The target is the osmotically-inducible lipoprotein OsmE from Pseudomonas.

Target sequence: MTQQLLAATGLLACLAGCAGMNETYRTFADQPLVAQVHKGMSQQEVQSIAGAPLATQARSADQGTCNDYQLSKAGRQQAYHVSFDVAGRVDHTGFTSCSERESEERARASTGYGGMGGGGY

Starting nanobody, numbered sequentially along the chain: QVQLQESGGGLVQAGGSLRLSCAASGRTSSIYFYGWFRQAPGKEREFVATIDVKYGITYYTDSVKGRFTISRDNAKNTVYLQMNSLKPDDTAVYYCAAADSDYVRLGDISSYDYWGQGTQVTVSS

All structures and effects on binding described here were predicted by computation, not measured.

The first candidate, Phe33Tyr + Asp100Asn, was predicted to bind more strongly than the starting nanobody. In CDR1, Tyr33 rested against the target's Thr56 just as the phenylalanine had, while position 100 in CDR3 made no lasting contact as either acid or amide. Elsewhere, the binder's Thr58 and Lys65 gained hydrogen bonds to the target's Gln47, although some packing by its Tyr32, Tyr55 and Tyr59 fell away. Neither change could be credited separately, and both were carried forward in what became the reference.

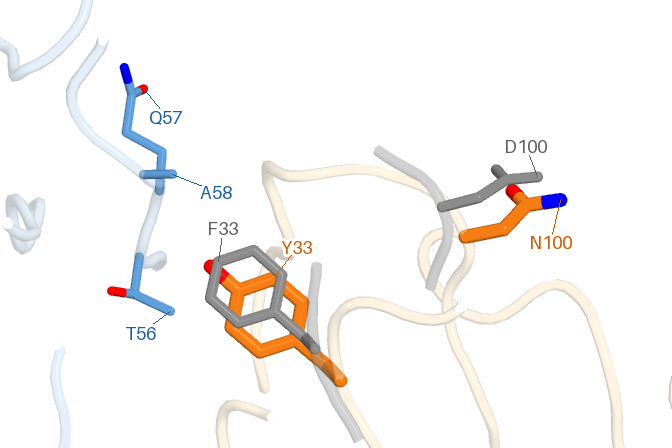
Phe33Tyr + Asp100Asn is shown near Thr56, Gln57 and Ala58, with old side chains in gray, new ones in orange and target residues in blue. In every panel, a dashed line is a polar contact in that particular model; the text follows the consensus of the predictions, so the two can differ.

Tyr55Asn, in CDR2, appeared highly detrimental to binding in the model. The tyrosine had lain against the target's Gly64 and Thr65, where a loop runs into a strand, and had hydrogen-bonded to the Gly64 backbone. With asparagine, the nanobody could not be placed reliably. A glycine leaves the backbone exposed as a flat surface, which a short amide was presumably unable to cover.

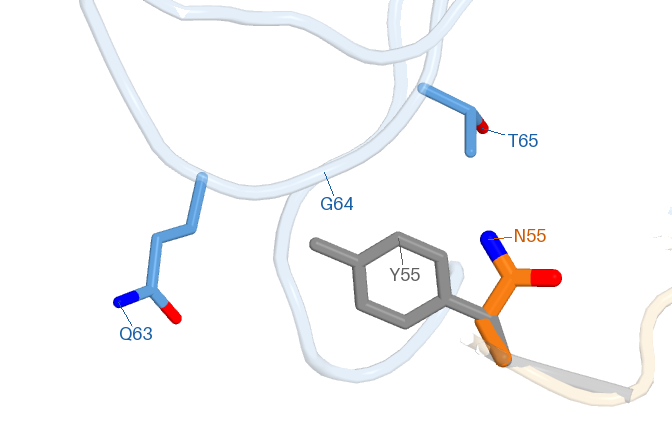
Tyr55Asn is overlaid on the earlier pose, beside the target's Gln63, Gly64 and Thr65.

Tyr55Phe probably improved binding, according to the prediction. Removing the hydroxyl cost the hydrogen bond to the target's Gly64, but the ring stayed on Gly64 and Thr65. Nearby, the binder's Tyr59 picked up the target's Gln47, while its Ile57 slipped off Thr65. Set beside the asparagine result, this suggested that the ring was what mattered and that the hydrogen bond was dispensable. The candidate became the reference.

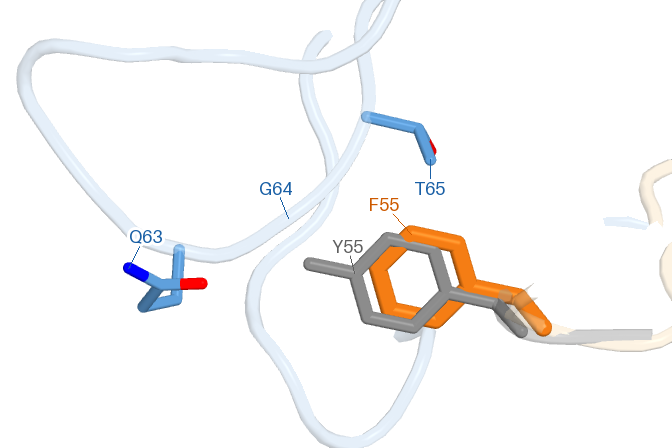
Tyr55Phe is shown with the target's Gln63, Gly64 and Thr65.

The Tyr59Asn variant was expected to bind far more weakly than the reference. This CDR2 tyrosine had touched the target's helical Gln47, loop residue Pro53 and strand residue Thr56, and was also hydrogen-bonded to Thr56. Without it, no convincing complex emerged. Asparagine can form hydrogen bonds, but it likely lacked the reach and the broad face needed to span these separate elements.

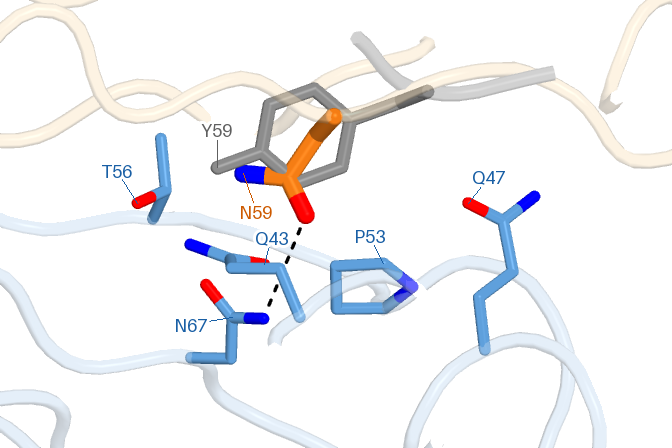
Tyr59Asn is shown among the target's Gln43, Gln47, Pro53, Thr56 and Asn67.

Asp102Ser, in CDR3, appeared beneficial to predicted binding. Serine kept the main-chain hydrogen bond to the target's Ala58 and gave up the aspartate's packing against that residue. Over in CDR2, the binder's Lys54 now met the target's Asp62 in a salt bridge. A small, neutral side chain may have let the backbones pair more comfortably, though the gain could also have come through the new ion pair. This change joined the reference.

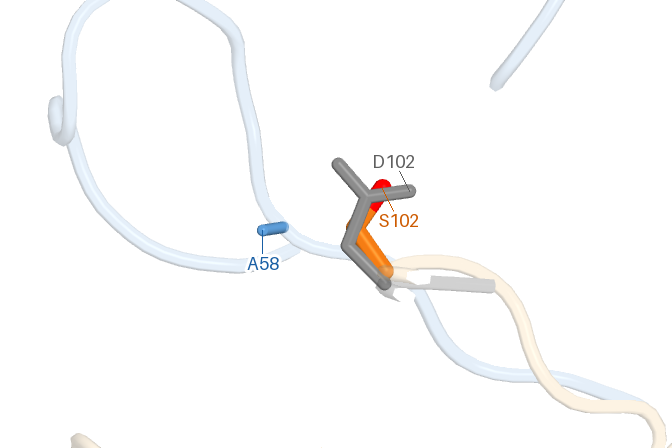
Asp102Ser is shown next to the target's Ala58.

Tyr33Gln probably impaired binding severely, as modelled. Where the CDR1 ring had pressed on the target's Thr56, glutamine only grazed it. The binder also lost the Lys54 salt bridge and the hydrogen bond from its Thr58 backbone to Gln47, and new contacts from Phe55 to the target's Val86 and from Tyr59 to its Asn67 did not compensate. A flexible polar chain seemed a poor substitute for a ring against the threonine.

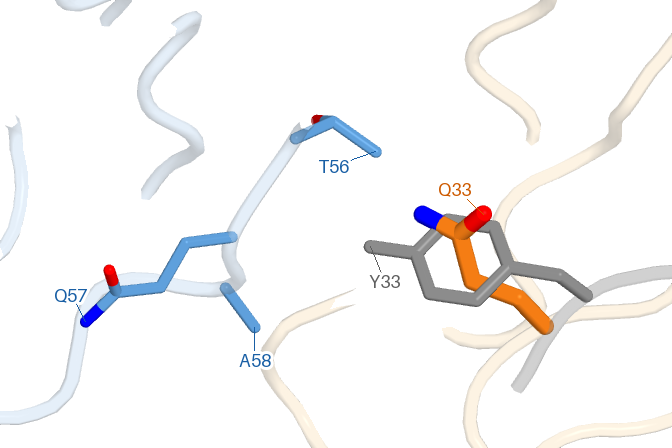
Tyr33Gln is shown facing the target's Thr56, Gln57 and Ala58.

The Phe55Lys variant was predicted to show much weaker binding than the reference. The phenylalanine's contact with the target's Gly64 and Thr65 gave way to a model with no dependable binding mode. Lysine is long and partly aliphatic, but it is also charged and has no flat face, so the result strengthened the case for a ring here.

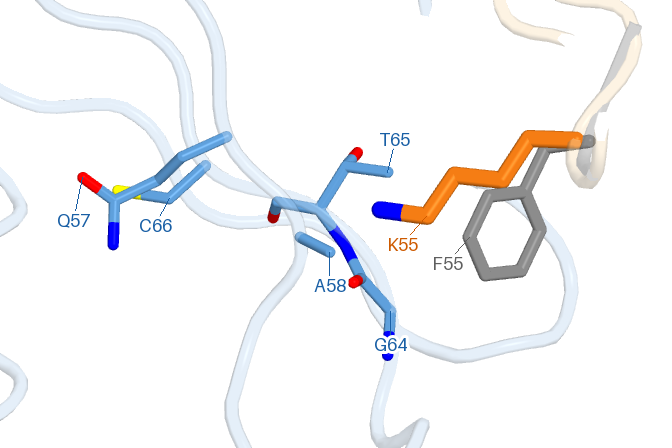
Phe55Lys is superimposed on the earlier pose, with the target's Gln57, Ala58, Gly64, Thr65 and Cys66.

Tyr59Asp looked very damaging to binding in the calculation. The tyrosine had been lying on the target's Pro53 and Thr56 and hydrogen-bonding to the latter, and aspartate left the nanobody's position unresolved. Since neutral asparagine had fared similarly, loss of the ring and its reach was a likelier cause than the added charge.

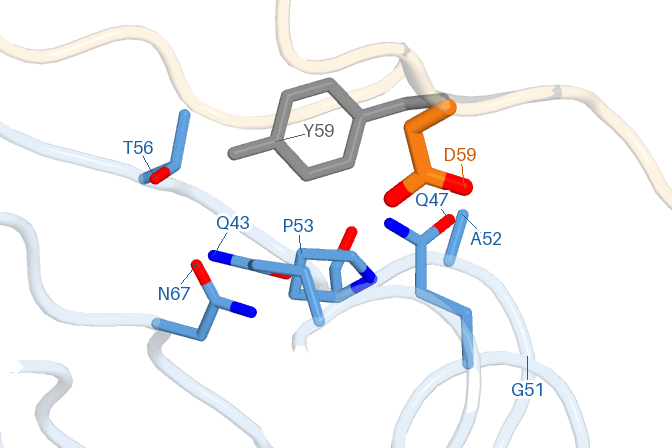
Tyr59Asp is laid over the earlier pose, near target residues including Gln47, Pro53, Thr56 and Asn67.

Tyr33Gln + Val104Ile probably weakened binding greatly, going by the model. Both original residues had engaged the target's Thr56, Tyr33 through packing and Val104 in CDR3 through a backbone-to-backbone hydrogen bond. The double variant found no credible docking arrangement. Glutamine had already been costly alone, so all that could be said for isoleucine was that it did not rescue it.

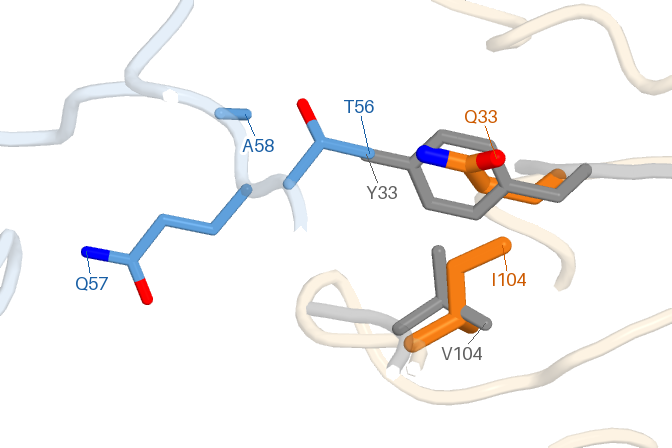
Tyr33Gln + Val104Ile is shown with the target's Thr56, Gln57 and Ala58.

The Ser102Tyr + Leu106Val variant was expected to fall far below the reference in binding. Both CDR3 positions kept their main-chain hydrogen bonds, to the target's Ala58 and Leu54 respectively. Tyr102 added contact with the target's Gln57, but the shorter Val106 no longer reached Pro53. Either extra bulk at 102 or the lost cover on the proline could have been responsible; intact backbone pairing was evidently not enough.

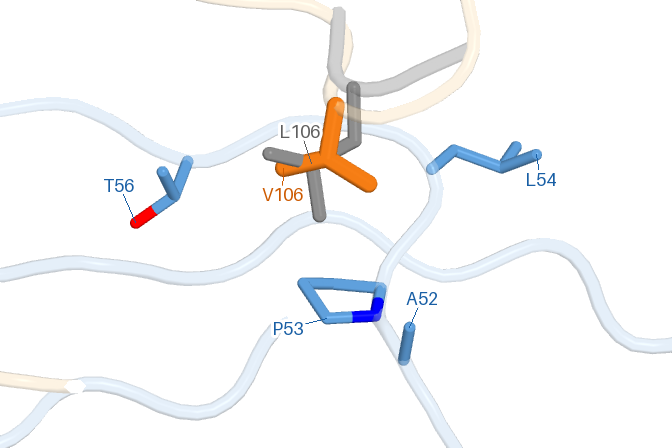
Leu106Val is shown beside the target's Ala52, Pro53, Leu54 and Thr56.

Ser102Leu appeared strongly unfavorable for predicted binding. Leucine retained the backbone bond to the target's Ala58 and even packed against it, while the binder's Lys54 lost its packing on the target's Asp62. These modest shifts did not explain so large a drop. Still, aspartate, tyrosine and leucine had all added side-chain contact here in designs that trailed the serine version, hinting that the position was best kept small.

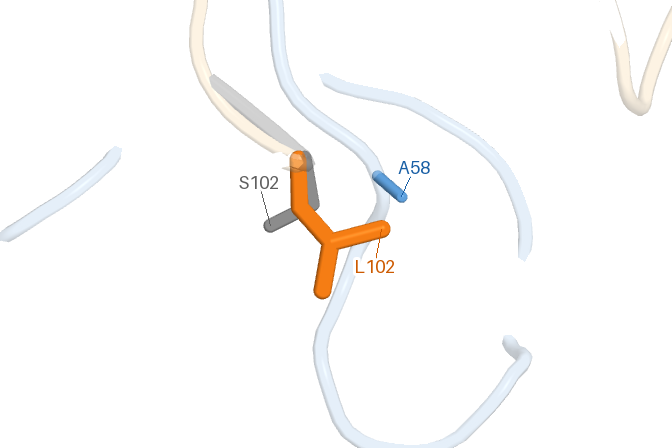
Ser102Leu is shown against the target's Ala58.

Arg105Asn + Leu106Val probably undermined binding badly, by the same modelling. In CDR3, Arg105 had lain along the target's Leu54 and Ala55, and Leu106 had covered Pro53 while pairing with the Leu54 backbone. After both were shortened, no trustworthy complex was obtained. Loss of nonpolar surface, including the arginine's aliphatic stem, was a plausible reason, but the two effects could not be separated.

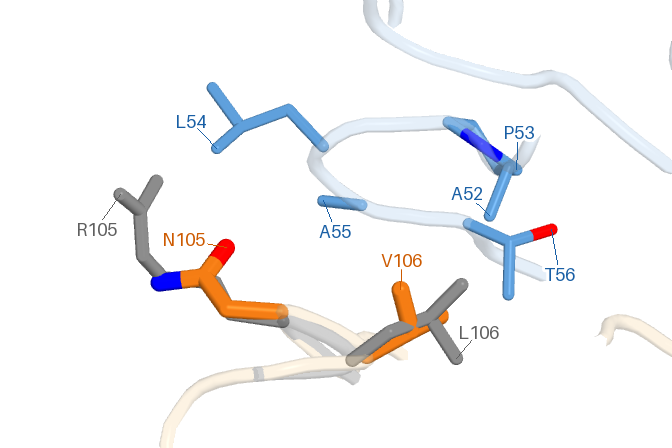
Arg105Asn + Leu106Val is shown along the target's Ala52 through Thr56.

The Tyr103Met + Leu106Ile variant was computed to bind much less well than the reference. In CDR3, Tyr103 had spanned the target's Ala55 and Gln57, whereas methionine touched only Gln57. Ile106 preserved the Pro53 contact and the Leu54 backbone bond, and also reached Thr56. The binder even gained hydrogen bonds from Tyr59 to the target's Asn67 and from the Tyr60 backbone to Gln47. Uncovering Ala55 may have outweighed all this, or a β-branched residue may have fitted poorly at 106; neither change was tested alone.

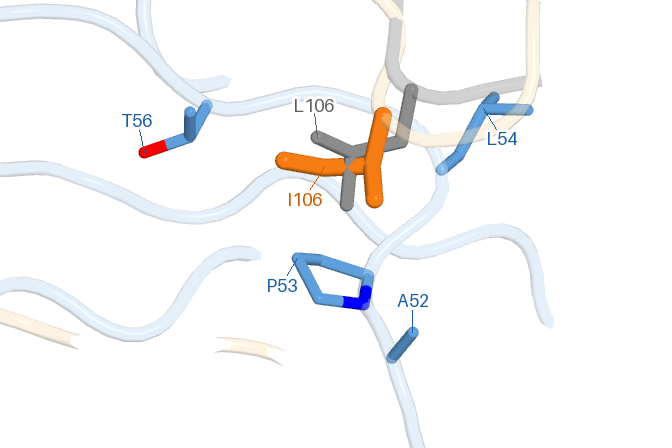
Leu106Ile is shown with the target's Ala52, Pro53, Leu54 and Thr56.

Tyr33Ser appeared sharply detrimental to binding in the prediction. Once the ring on the target's Thr56 was removed, the model could not settle on an orientation. Serine offered a hydroxyl but was presumably much too short to supply the packing, consistent with the glutamine result.

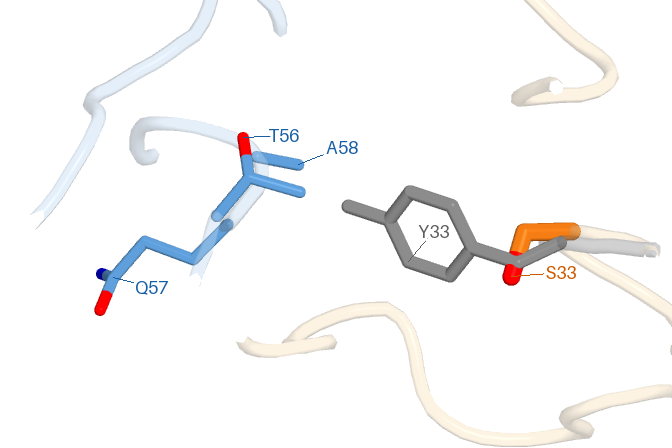
Tyr33Ser is overlaid on the earlier pose, by the target's Thr56, Gln57 and Ala58.

Asp52Lys + Ser102Leu probably impaired binding heavily, as calculated. Asp52 in CDR2 had only brushed the target's Thr65, and Ser102 had paired with the Ala58 backbone; the variant yielded no well-defined complex. Lysine reversed the charge and added length at 52, but leucine at 102 had already done poorly alone, so the lysine's own effect remained unknown.

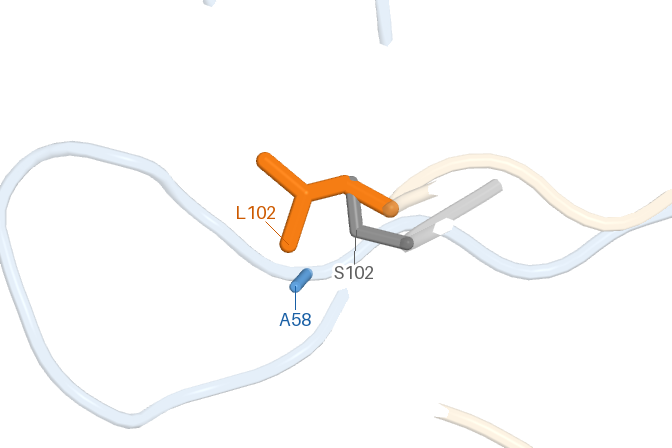
Ser102Leu is shown near the target's Ala58.

The Tyr33Trp variant was predicted to bind far more weakly than the reference. Tyrosine's packing on the target's Thr56 was replaced by an uncertain placement of the whole nanobody. Aromatic character alone therefore seemed insufficient: the larger indole may not have fitted a space that accepted phenylalanine and tyrosine.

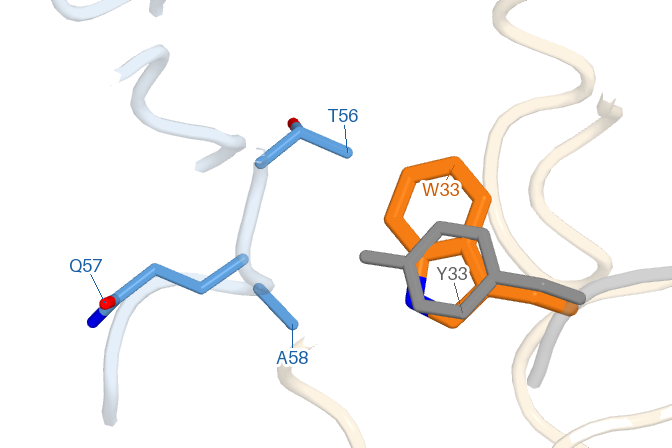
Tyr33Trp is shown opposite the target's Thr56, Gln57 and Ala58.

The best design overall was Phe33Tyr + Tyr55Phe + Asp100Asn + Asp102Ser, with a confidently modelled interface and far better predicted binding than the start.

Final sequence: QVQLQESGGGLVQAGGSLRLSCAASGRTSSIYYYGWFRQAPGKEREFVATIDVKFGITYYTDSVKGRFTISRDNAKNTVYLQMNSLKPDDTAVYYCAAANSSYVRLGDISSYDYWGQGTQVTVSS

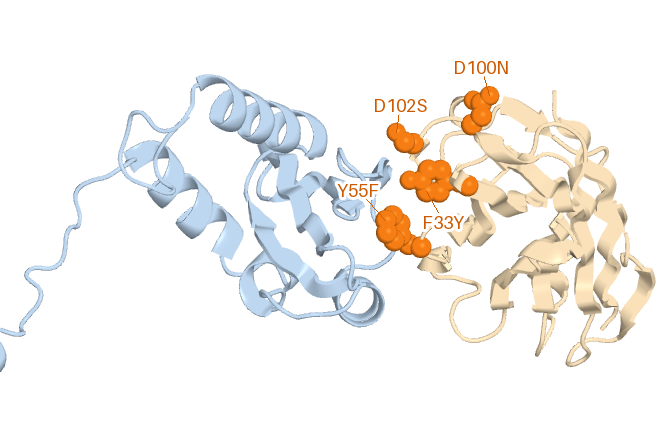
The whole final complex is shown with the target in pale blue, the binder in pale orange and the side chains that differ from the start as orange spheres.

Taken together, the predictions favored a binder whose CDR3 paired with the target's Leu54 to Ala58 strand through the backbones of positions 102, 104 and 106. They favored a small serine at 102 and, less certainly because these were only changed in combination, keeping Tyr103, Arg105 and Leu106 over the target's Pro53, Leu54, Ala55 and Gln57. Around that pairing they called for aromatic side chains: a single six-membered ring at 33 against the target's Thr56, phenylalanine at 55 over its Gly64 and Thr65, and tyrosine at 59 across its Pro53 and Thr56. Support came from the binder's Lys54 salt bridge to the target's Asp62, its Ile57 packing on Gln43 and Thr65, and its Thr58 backbone bond to Gln47. The changes to avoid, on these predictions, were nonaromatic polar or charged replacements for the rings, tryptophan at 33 and bulk at 102.